# Mutating a minibinder against a Pedobacter SRPBCC family protein

The starting design was a helical minibinder of 71 residues that met its target, an SRPBCC family protein from an unclassified Pedobacter, through its second and third helices and the loop between them. All structures and outcomes here were predicted rather than measured, so real binding may differ.

Target sequence: MGTNNNMSLEVTREFQVPAEQVYNAWTEFEALKQWWKPLNSELTDLQNELKPQGIVKYTFTRSDNSETYTVGGEYSEVVPGKKLVYSWKWELPEETTTENDYKLDIEFNDQGSGSVLKVKQEGFESEEASKPHYEGWESALDALGSYLGGGNSESGSNAGSQDAEVAGWNEAPEQQKVAE

Starting binder: DEEARAFQRRIMSEYLRALRENPARGPEALNRVYRRYFRRALDYFFFPGSAEEIFDEIMEFLRELRRRFAQ

Predicted structure:
Amino acid sequence: MGTNNNMSLEVTREFQVPAEQVYNAWTEFEALKQWWKPLNSELTDLQNELKPQGIVKYTFTRSDNSETYTVGGEYSEVVPGKKLVYSWKWELPEETTTENDYKLDIEFNDQGSGSVLKVKQEGFESEEASKPHYEGWESALDALGSYLGGGNSESGSNAGSQDAEVAGWNEAPEQQKVAE
Amino acid sequence: DEEARAFQRRIMSEYLRALRENPARGPEALNRVYRRYFRRALDYFFFPGSAEEIFDEIMEFLRELRRRFAQ
Repeated sequence: MGTNNNMSLEVTREFQVPAEQVYNAWTEFEALKQWWKPLNSELTDLQNELKPQGIVKYTFTRSDNSETYTVGGEYSEVVPGKKLVYSWKWELPEETTTENDYKLDIEFNDQGSGSVLKVKQEGFESEEASKPHYEGWESALDALGSYLGGGNSESGSNAGSQDAEVAGWNEAPEQQKVAE
Repeated sequence: DEEARAFQRRIMSEYLRALRENPARGPEALNRVYRRYFRRALDYFFFPGSAEEIFDEIMEFLRELRRRFAQ
């Protein structure tokens, strides 16, 4: 019975495109390959059966040594264009047991002419264990924003700003300072 | 990165300790310890996407000590 495995993180990010485009970039191999490149790696395989109990597995290959790493699990909920819920664990060679699984809950919502993405990940043993993943999502979502905007991301996607970025939205208009 | 180096020192020390204190010394028990720390290193480094040299150093250490304790 896991006493500390119910810690979670949540990251929220605005995009200047409709939610369906964010959902497509999240679920399509060619899009993921362009924006999701953790640890200087390339997505080289994707199993993505978008339905309850469907398989979702990502295989990344390191650019410099060709080592591969596979992470994924299965969907518990798929609402096209709106919501994905799936399990997440590393696939390790010679693994005979599973110790901890993460659950990912991804929501894609329209907001005006743009969208809001919420990423929630559950299953951490502690707040300290969650911090690298939080930072990783911030970086990944910066890259997603660049991909969706053709290299133009939200100003609120600055690195390491957990305290501001988690709670707030960047102001959209980038006009000169308004005189009071 | 100073935080990544602190993590490296901590995980390598913890792994070595876990190998020495393992009451079951068969290959399966050794693999369970190895896999636990391998996953923790992946969790820490893979998705932040930085400090890959430190990640590689940790993985080499994990594999080397696994080899030593398997003898």

In the binder's loop, Phe46 lay among target Pro38, Leu39, Phe60, Tyr69 and Trp90, while Phe47 reached target Trp36 and Trp88. Binder Leu42 and Phe55 both rested against target Tyr69. Around this nonpolar patch, binder Asp43 hydrogen-bonded to target Trp90 and Tyr102, and both helices formed salt bridges.

## Methionine in place of Phe55

The first variant, with methionine in place of Phe55 in helix 3, was computed to be strongly unfavorable. The phenylalanine had lain against target Leu39 and Tyr69, and without it the binder could not be placed reliably. A flexible methionine may be a poor substitute for a broad, rigid ring on this surface. The starting design remained the parent sequence.

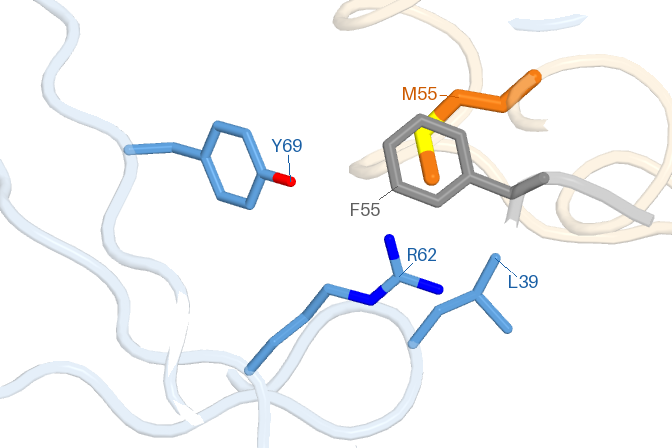
Methionine (new, orange) in place of Phe55 (old, gray), with target Leu39, Arg62 and Tyr69 in blue. Throughout, dashed lines are the polar contacts of just the one model drawn; the text goes by what most predictions agree on, which may be fewer bonds.

## Proline in place of Gly49

Proline in place of Gly49, in the loop, was computed to be favorable. Glycine had only grazed target Pro38 and Leu39, whereas proline settled against Glu135 and Ser139 on a target helix, although binder Asp43 stopped packing against target His133. Proline adds nonpolar surface and restricts the backbone, and either could have helped. This variant became the parent sequence.

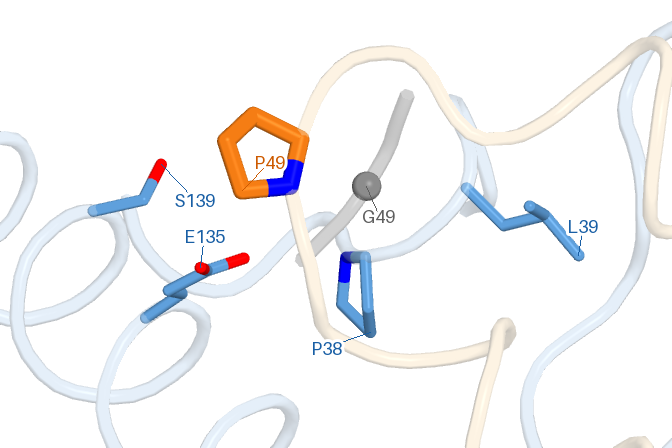
Proline in place of Gly49, with target Pro38, Leu39, Glu135 and Ser139.

## Arginine in place of Phe38

In helix 2, arginine in place of Phe38 was computed to be neutral. The ring had touched target Tyr69, Leu92 and Pro93. Arginine kept the Leu92 contact, hydrogen-bonded to the Pro93 backbone and formed a salt bridge with target Glu95, as did binder Arg39. The polar gains may have just offset the lost aromatic packing, and the parent sequence stood.

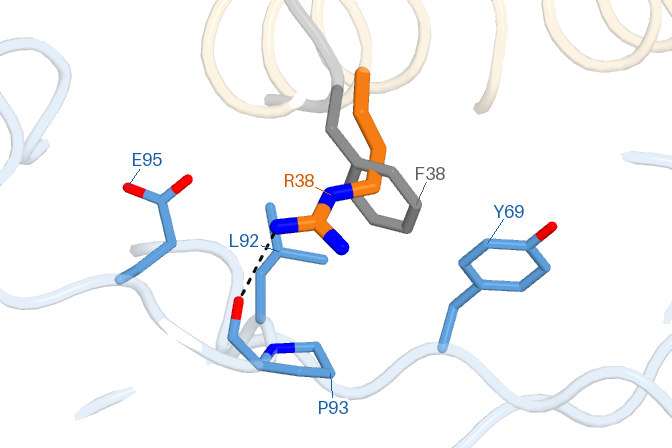
Arginine in place of Phe38, with target Tyr69, Leu92, Pro93 and Glu95.

## Leucine in place of Glu52

Leucine in place of Glu52, in helix 3, was computed to be unfavorable and was dropped. Both side chains leaned on target Leu39, so the contacts did not explain the result. Glutamate may simply suit the polar surroundings near target Asn40 and Arg62 better.

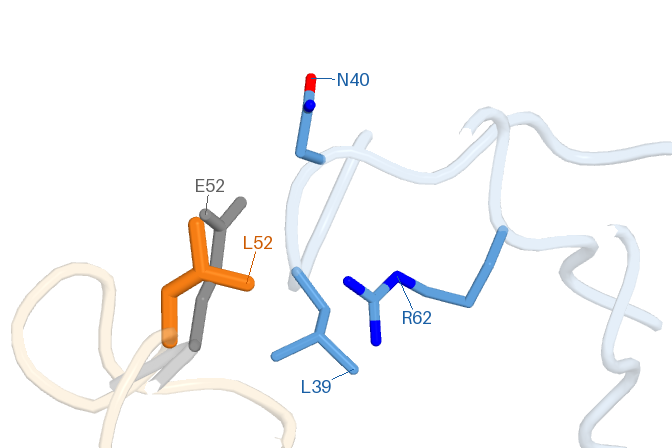
Leucine in place of Glu52, with target Leu39, Asn40 and Arg62.

## Tryptophan in place of Asp56

A turn further along helix 3, tryptophan in place of Asp56 was computed to be unfavorable. Aspartate had formed a salt bridge with target Arg62, despite the like charge of nearby target Asp64. Tryptophan instead lay against target Arg62, Glu67 and Tyr69, and the binder shifted, losing packing contacts at its own Leu42, Asp43 and Tyr44. The bulky ring apparently cost more than its new contacts returned, so Asp56 stayed.

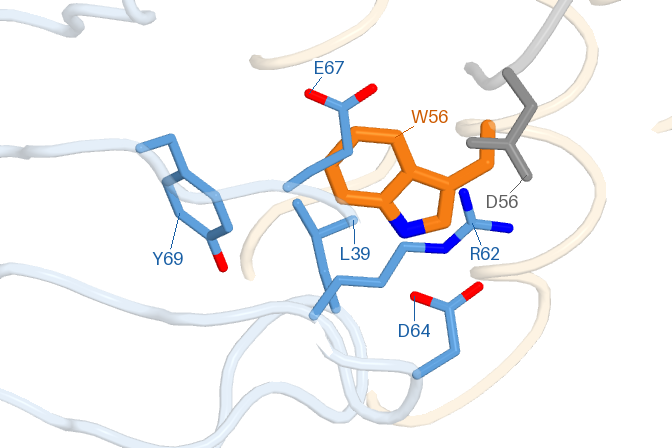
Tryptophan in place of Asp56, with target Arg62, Asp64, Glu67 and Tyr69.

## Phenylalanine in place of Leu42

Phenylalanine in place of Leu42, in helix 2, made little computed difference. It kept leucine's contacts with target Tyr69 and Trp90 and added target Leu39. Meanwhile binder Phe46 gained target Trp36 but lost Leu39 and Tyr69, suggesting that the two rings competed for the same surface. The parent sequence kept leucine.

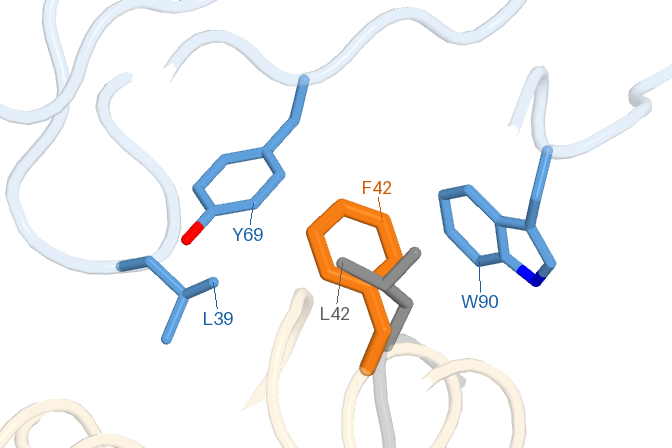
Phenylalanine in place of Leu42, with target Leu39, Tyr69 and Trp90.

## Histidine in place of Pro49

The loop variant with histidine in place of Pro49 was computed to be unfavorable. Proline had touched both target Glu135 and Ser139, but histidine reached only Ser139. A new salt bridge between binder Arg35 and target Glu94 evidently did not compensate. Proline was retained, its compact shape or stiffness being the likely advantage.

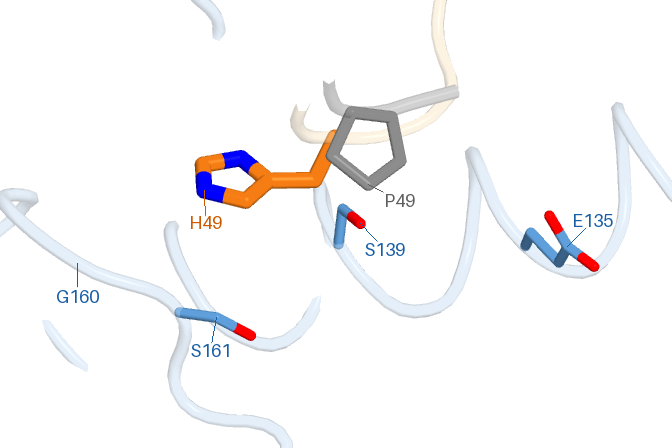
Histidine in place of Pro49, with target Glu135, Ser139, Gly160 and Ser161.

## Methionine in place of Arg63

Methionine in place of Arg63, in helix 3, was computed to be neutral and was not adopted. The arginine's salt bridge with target Glu67 disappeared, and methionine found no lasting partner. Exposed salt bridges often contribute little because water competes for both charges, which may have been the case here.

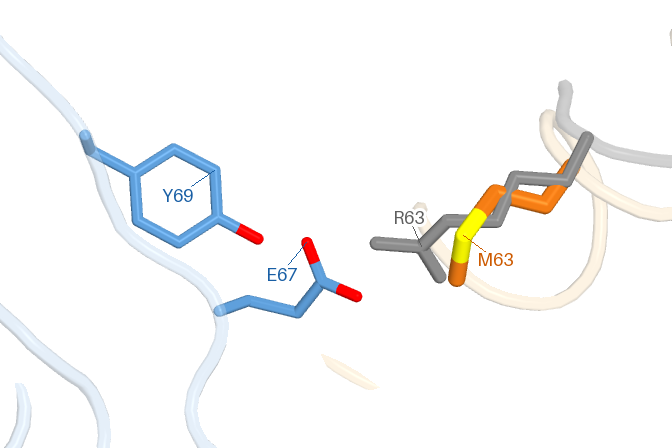
Methionine in place of Arg63, with target Glu67 and Tyr69.

## Arginines in place of Phe38 and Tyr44, aspartate in place of Ser50

Arginines in place of Phe38 and Tyr44 in helix 2, together with aspartate in place of Ser50 in the loop, were computed to be favorable. Binder Arg38 again gave up target Tyr69, kept Leu92 and bonded to the Pro93 backbone. Arg44 touched target Pro132 as tyrosine had, and position 50 made no consistent contact before or after. Binder Arg39 and Arg40 gained salt bridges with target Glu95 and Glu99, respectively, while Asp43 lost its hydrogen bond to target Trp90.

A more positive helix plausibly suited this acidic target loop, but no single mutation could be credited, and Arg38 alone had been neutral. All three entered the parent sequence.

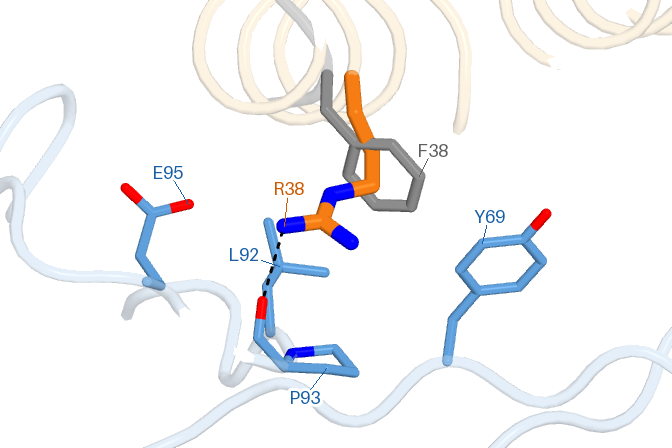
Arginine in place of Phe38, with target Tyr69, Leu92, Pro93 and Glu95.

## Alanine in place of Pro27, lysine in place of Arg40, proline in place of Phe46

Combining alanine in place of Pro27, lysine in place of Arg40 and proline in place of Phe46 was computed to be highly unfavorable. In helix 2, Pro27 had made no lasting contact and Arg40 had paired with target Glu99, while loop residue Phe46 had filled the target's nonpolar patch. The variant had no dependable placement and was discarded. Losing the ring was a plausible cause, though this variant could not separate the three mutations.

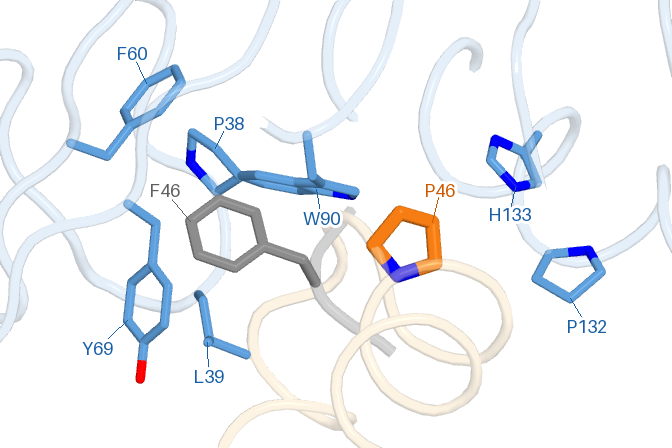
Proline in place of Phe46, with the variant superimposed on the earlier design's pose near target Pro38, Leu39, Phe60, Tyr69 and Trp90.

## Arginine in place of Glu60

Reversing a charge in helix 3, with arginine in place of Glu60, was computed to be neutral. Neither side chain engaged the target consistently, which fitted the lack of effect. The parent sequence was unchanged.

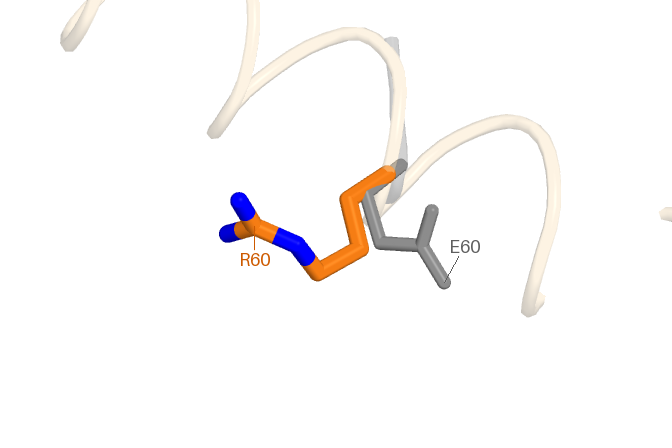
Arginine in place of Glu60, with no target residue near enough to show.

## Tryptophan in place of Phe47

With tryptophan in place of Phe47 in the loop, the computed outcome was essentially unchanged. The larger ring kept target Trp36, Pro38, Trp88 and Trp90 and also reached Val71 and His133. Elsewhere, binder Arg39 lost contacts with target Thr97 and the Glu99 backbone, and binder Glu52 traded target Arg62 for Leu39 and Asn40. Gains and losses seemed to cancel, and phenylalanine stayed.

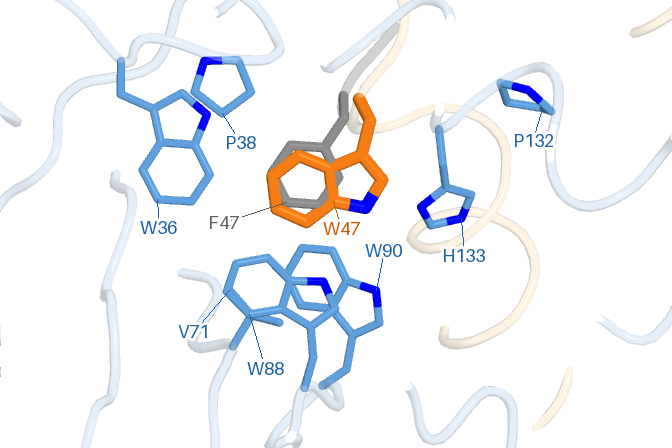
Tryptophan in place of Phe47, with target Trp36, Pro38, Val71, Trp88, Trp90 and His133.

## Arginine in place of Pro23

Arginine in place of Pro23, in helix 1, was computed to be favorable and was carried forward. Neither residue held a contact with the target, so the interface offered no explanation. An effect on the binder's own fold or overall charge was possible.

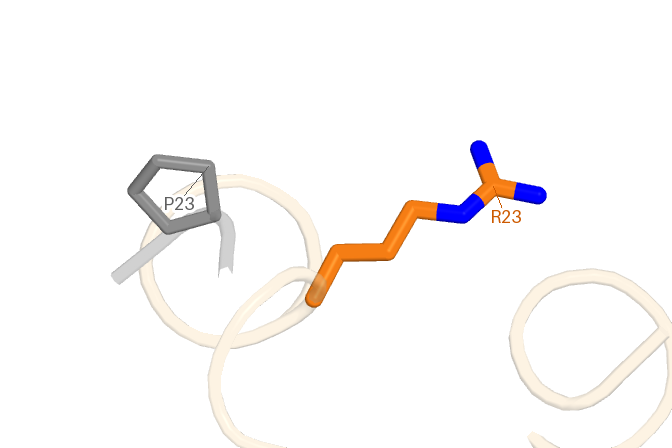
Arginine in place of Pro23, with the old binder superimposed on the new pose and no target residue near enough to show.

## Proline in place of Phe46, lysine in place of Pro49, valine in place of Glu52

A variant with proline in place of Phe46, lysine in place of Pro49 and valine in place of Glu52 was computed to be strongly unfavorable. Position 46 lost its nonpolar cluster and its backbone hydrogen bond with target Leu39, touching target His133 instead. Lys49 lost proline's hold on target Glu135 and Ser139, and Val52 kept target Leu39 but lost the hydrogen bond to Asn40. Binder Pro48 also left target Pro132. The damage may have been shared among the mutations, and none was kept.

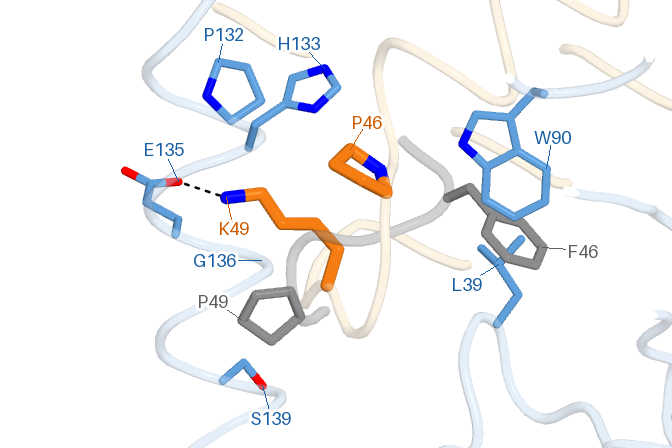
Proline in place of Phe46 and lysine in place of Pro49, with target Leu39, Trp90, His133, Glu135 and Ser139.

## Proline in place of Phe46

On its own, proline in place of Phe46 was computed to be unfavorable. The binder sat differently, with Pro46 against target Pro132 rather than Pro38, Leu39, Phe60, Tyr69 and Trp90. Proline has no aromatic ring to fill that patch and may also have distorted the loop. It probably contributed to both combined variants that contained it, although each of those fared worse. Phe46 was retained.

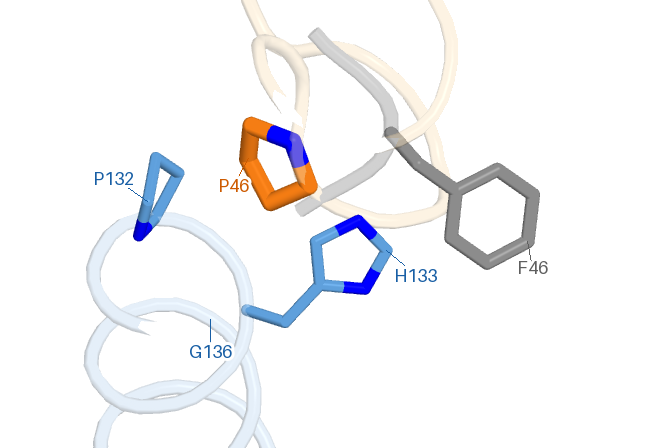
Proline in place of Phe46, with the old binder superimposed on the new pose near target Pro132, His133 and Gly136.

## The final design and what the target wants

Best design overall: DEEARAFQRRIMSEYLRALRENRARGPEALNRVYRRYRRRALDRFFFPPDAEEIFDEIMEFLRELRRRFAQ

This design carried arginines in place of Pro23, Phe38 and Tyr44, proline in place of Gly49 and aspartate in place of Ser50. It was computed to be far more favorable than the start, with a confidently predicted interface.

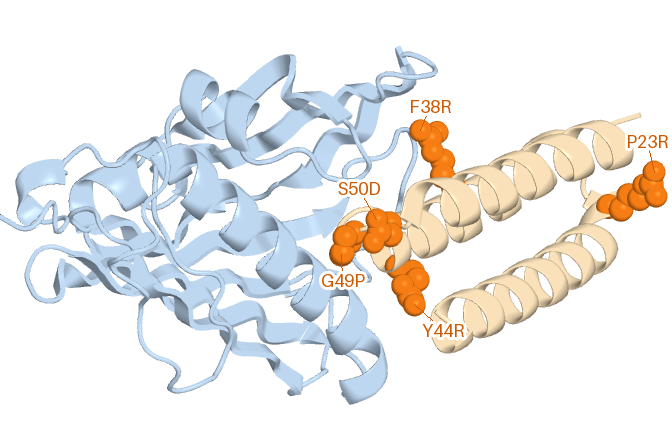
The final complex, with the target in pale blue, the binder in pale orange and side chains that differ from the start as orange spheres.

The predictions favored a nonpolar core on the binder: phenylalanines at 46 and 55 against target Leu39 and Tyr69, an aromatic ring at 47 among the target's tryptophans, and leucine or phenylalanine at 42. Beside it, they preferred proline at 49 and acidic residues at 52 and 56. They also favored an arginine-rich helix 2 facing the target's acidic loop, though only in a combined variant, and arginine at 23, away from the interface.

The changes to avoid, by these predictions, were proline at 46, methionine at 55, glycine or histidine at 49, leucine at 52 and tryptophan at 56. Enlarging residue 42 or 47 brought no computed benefit, even when the new side chain touched more of the target.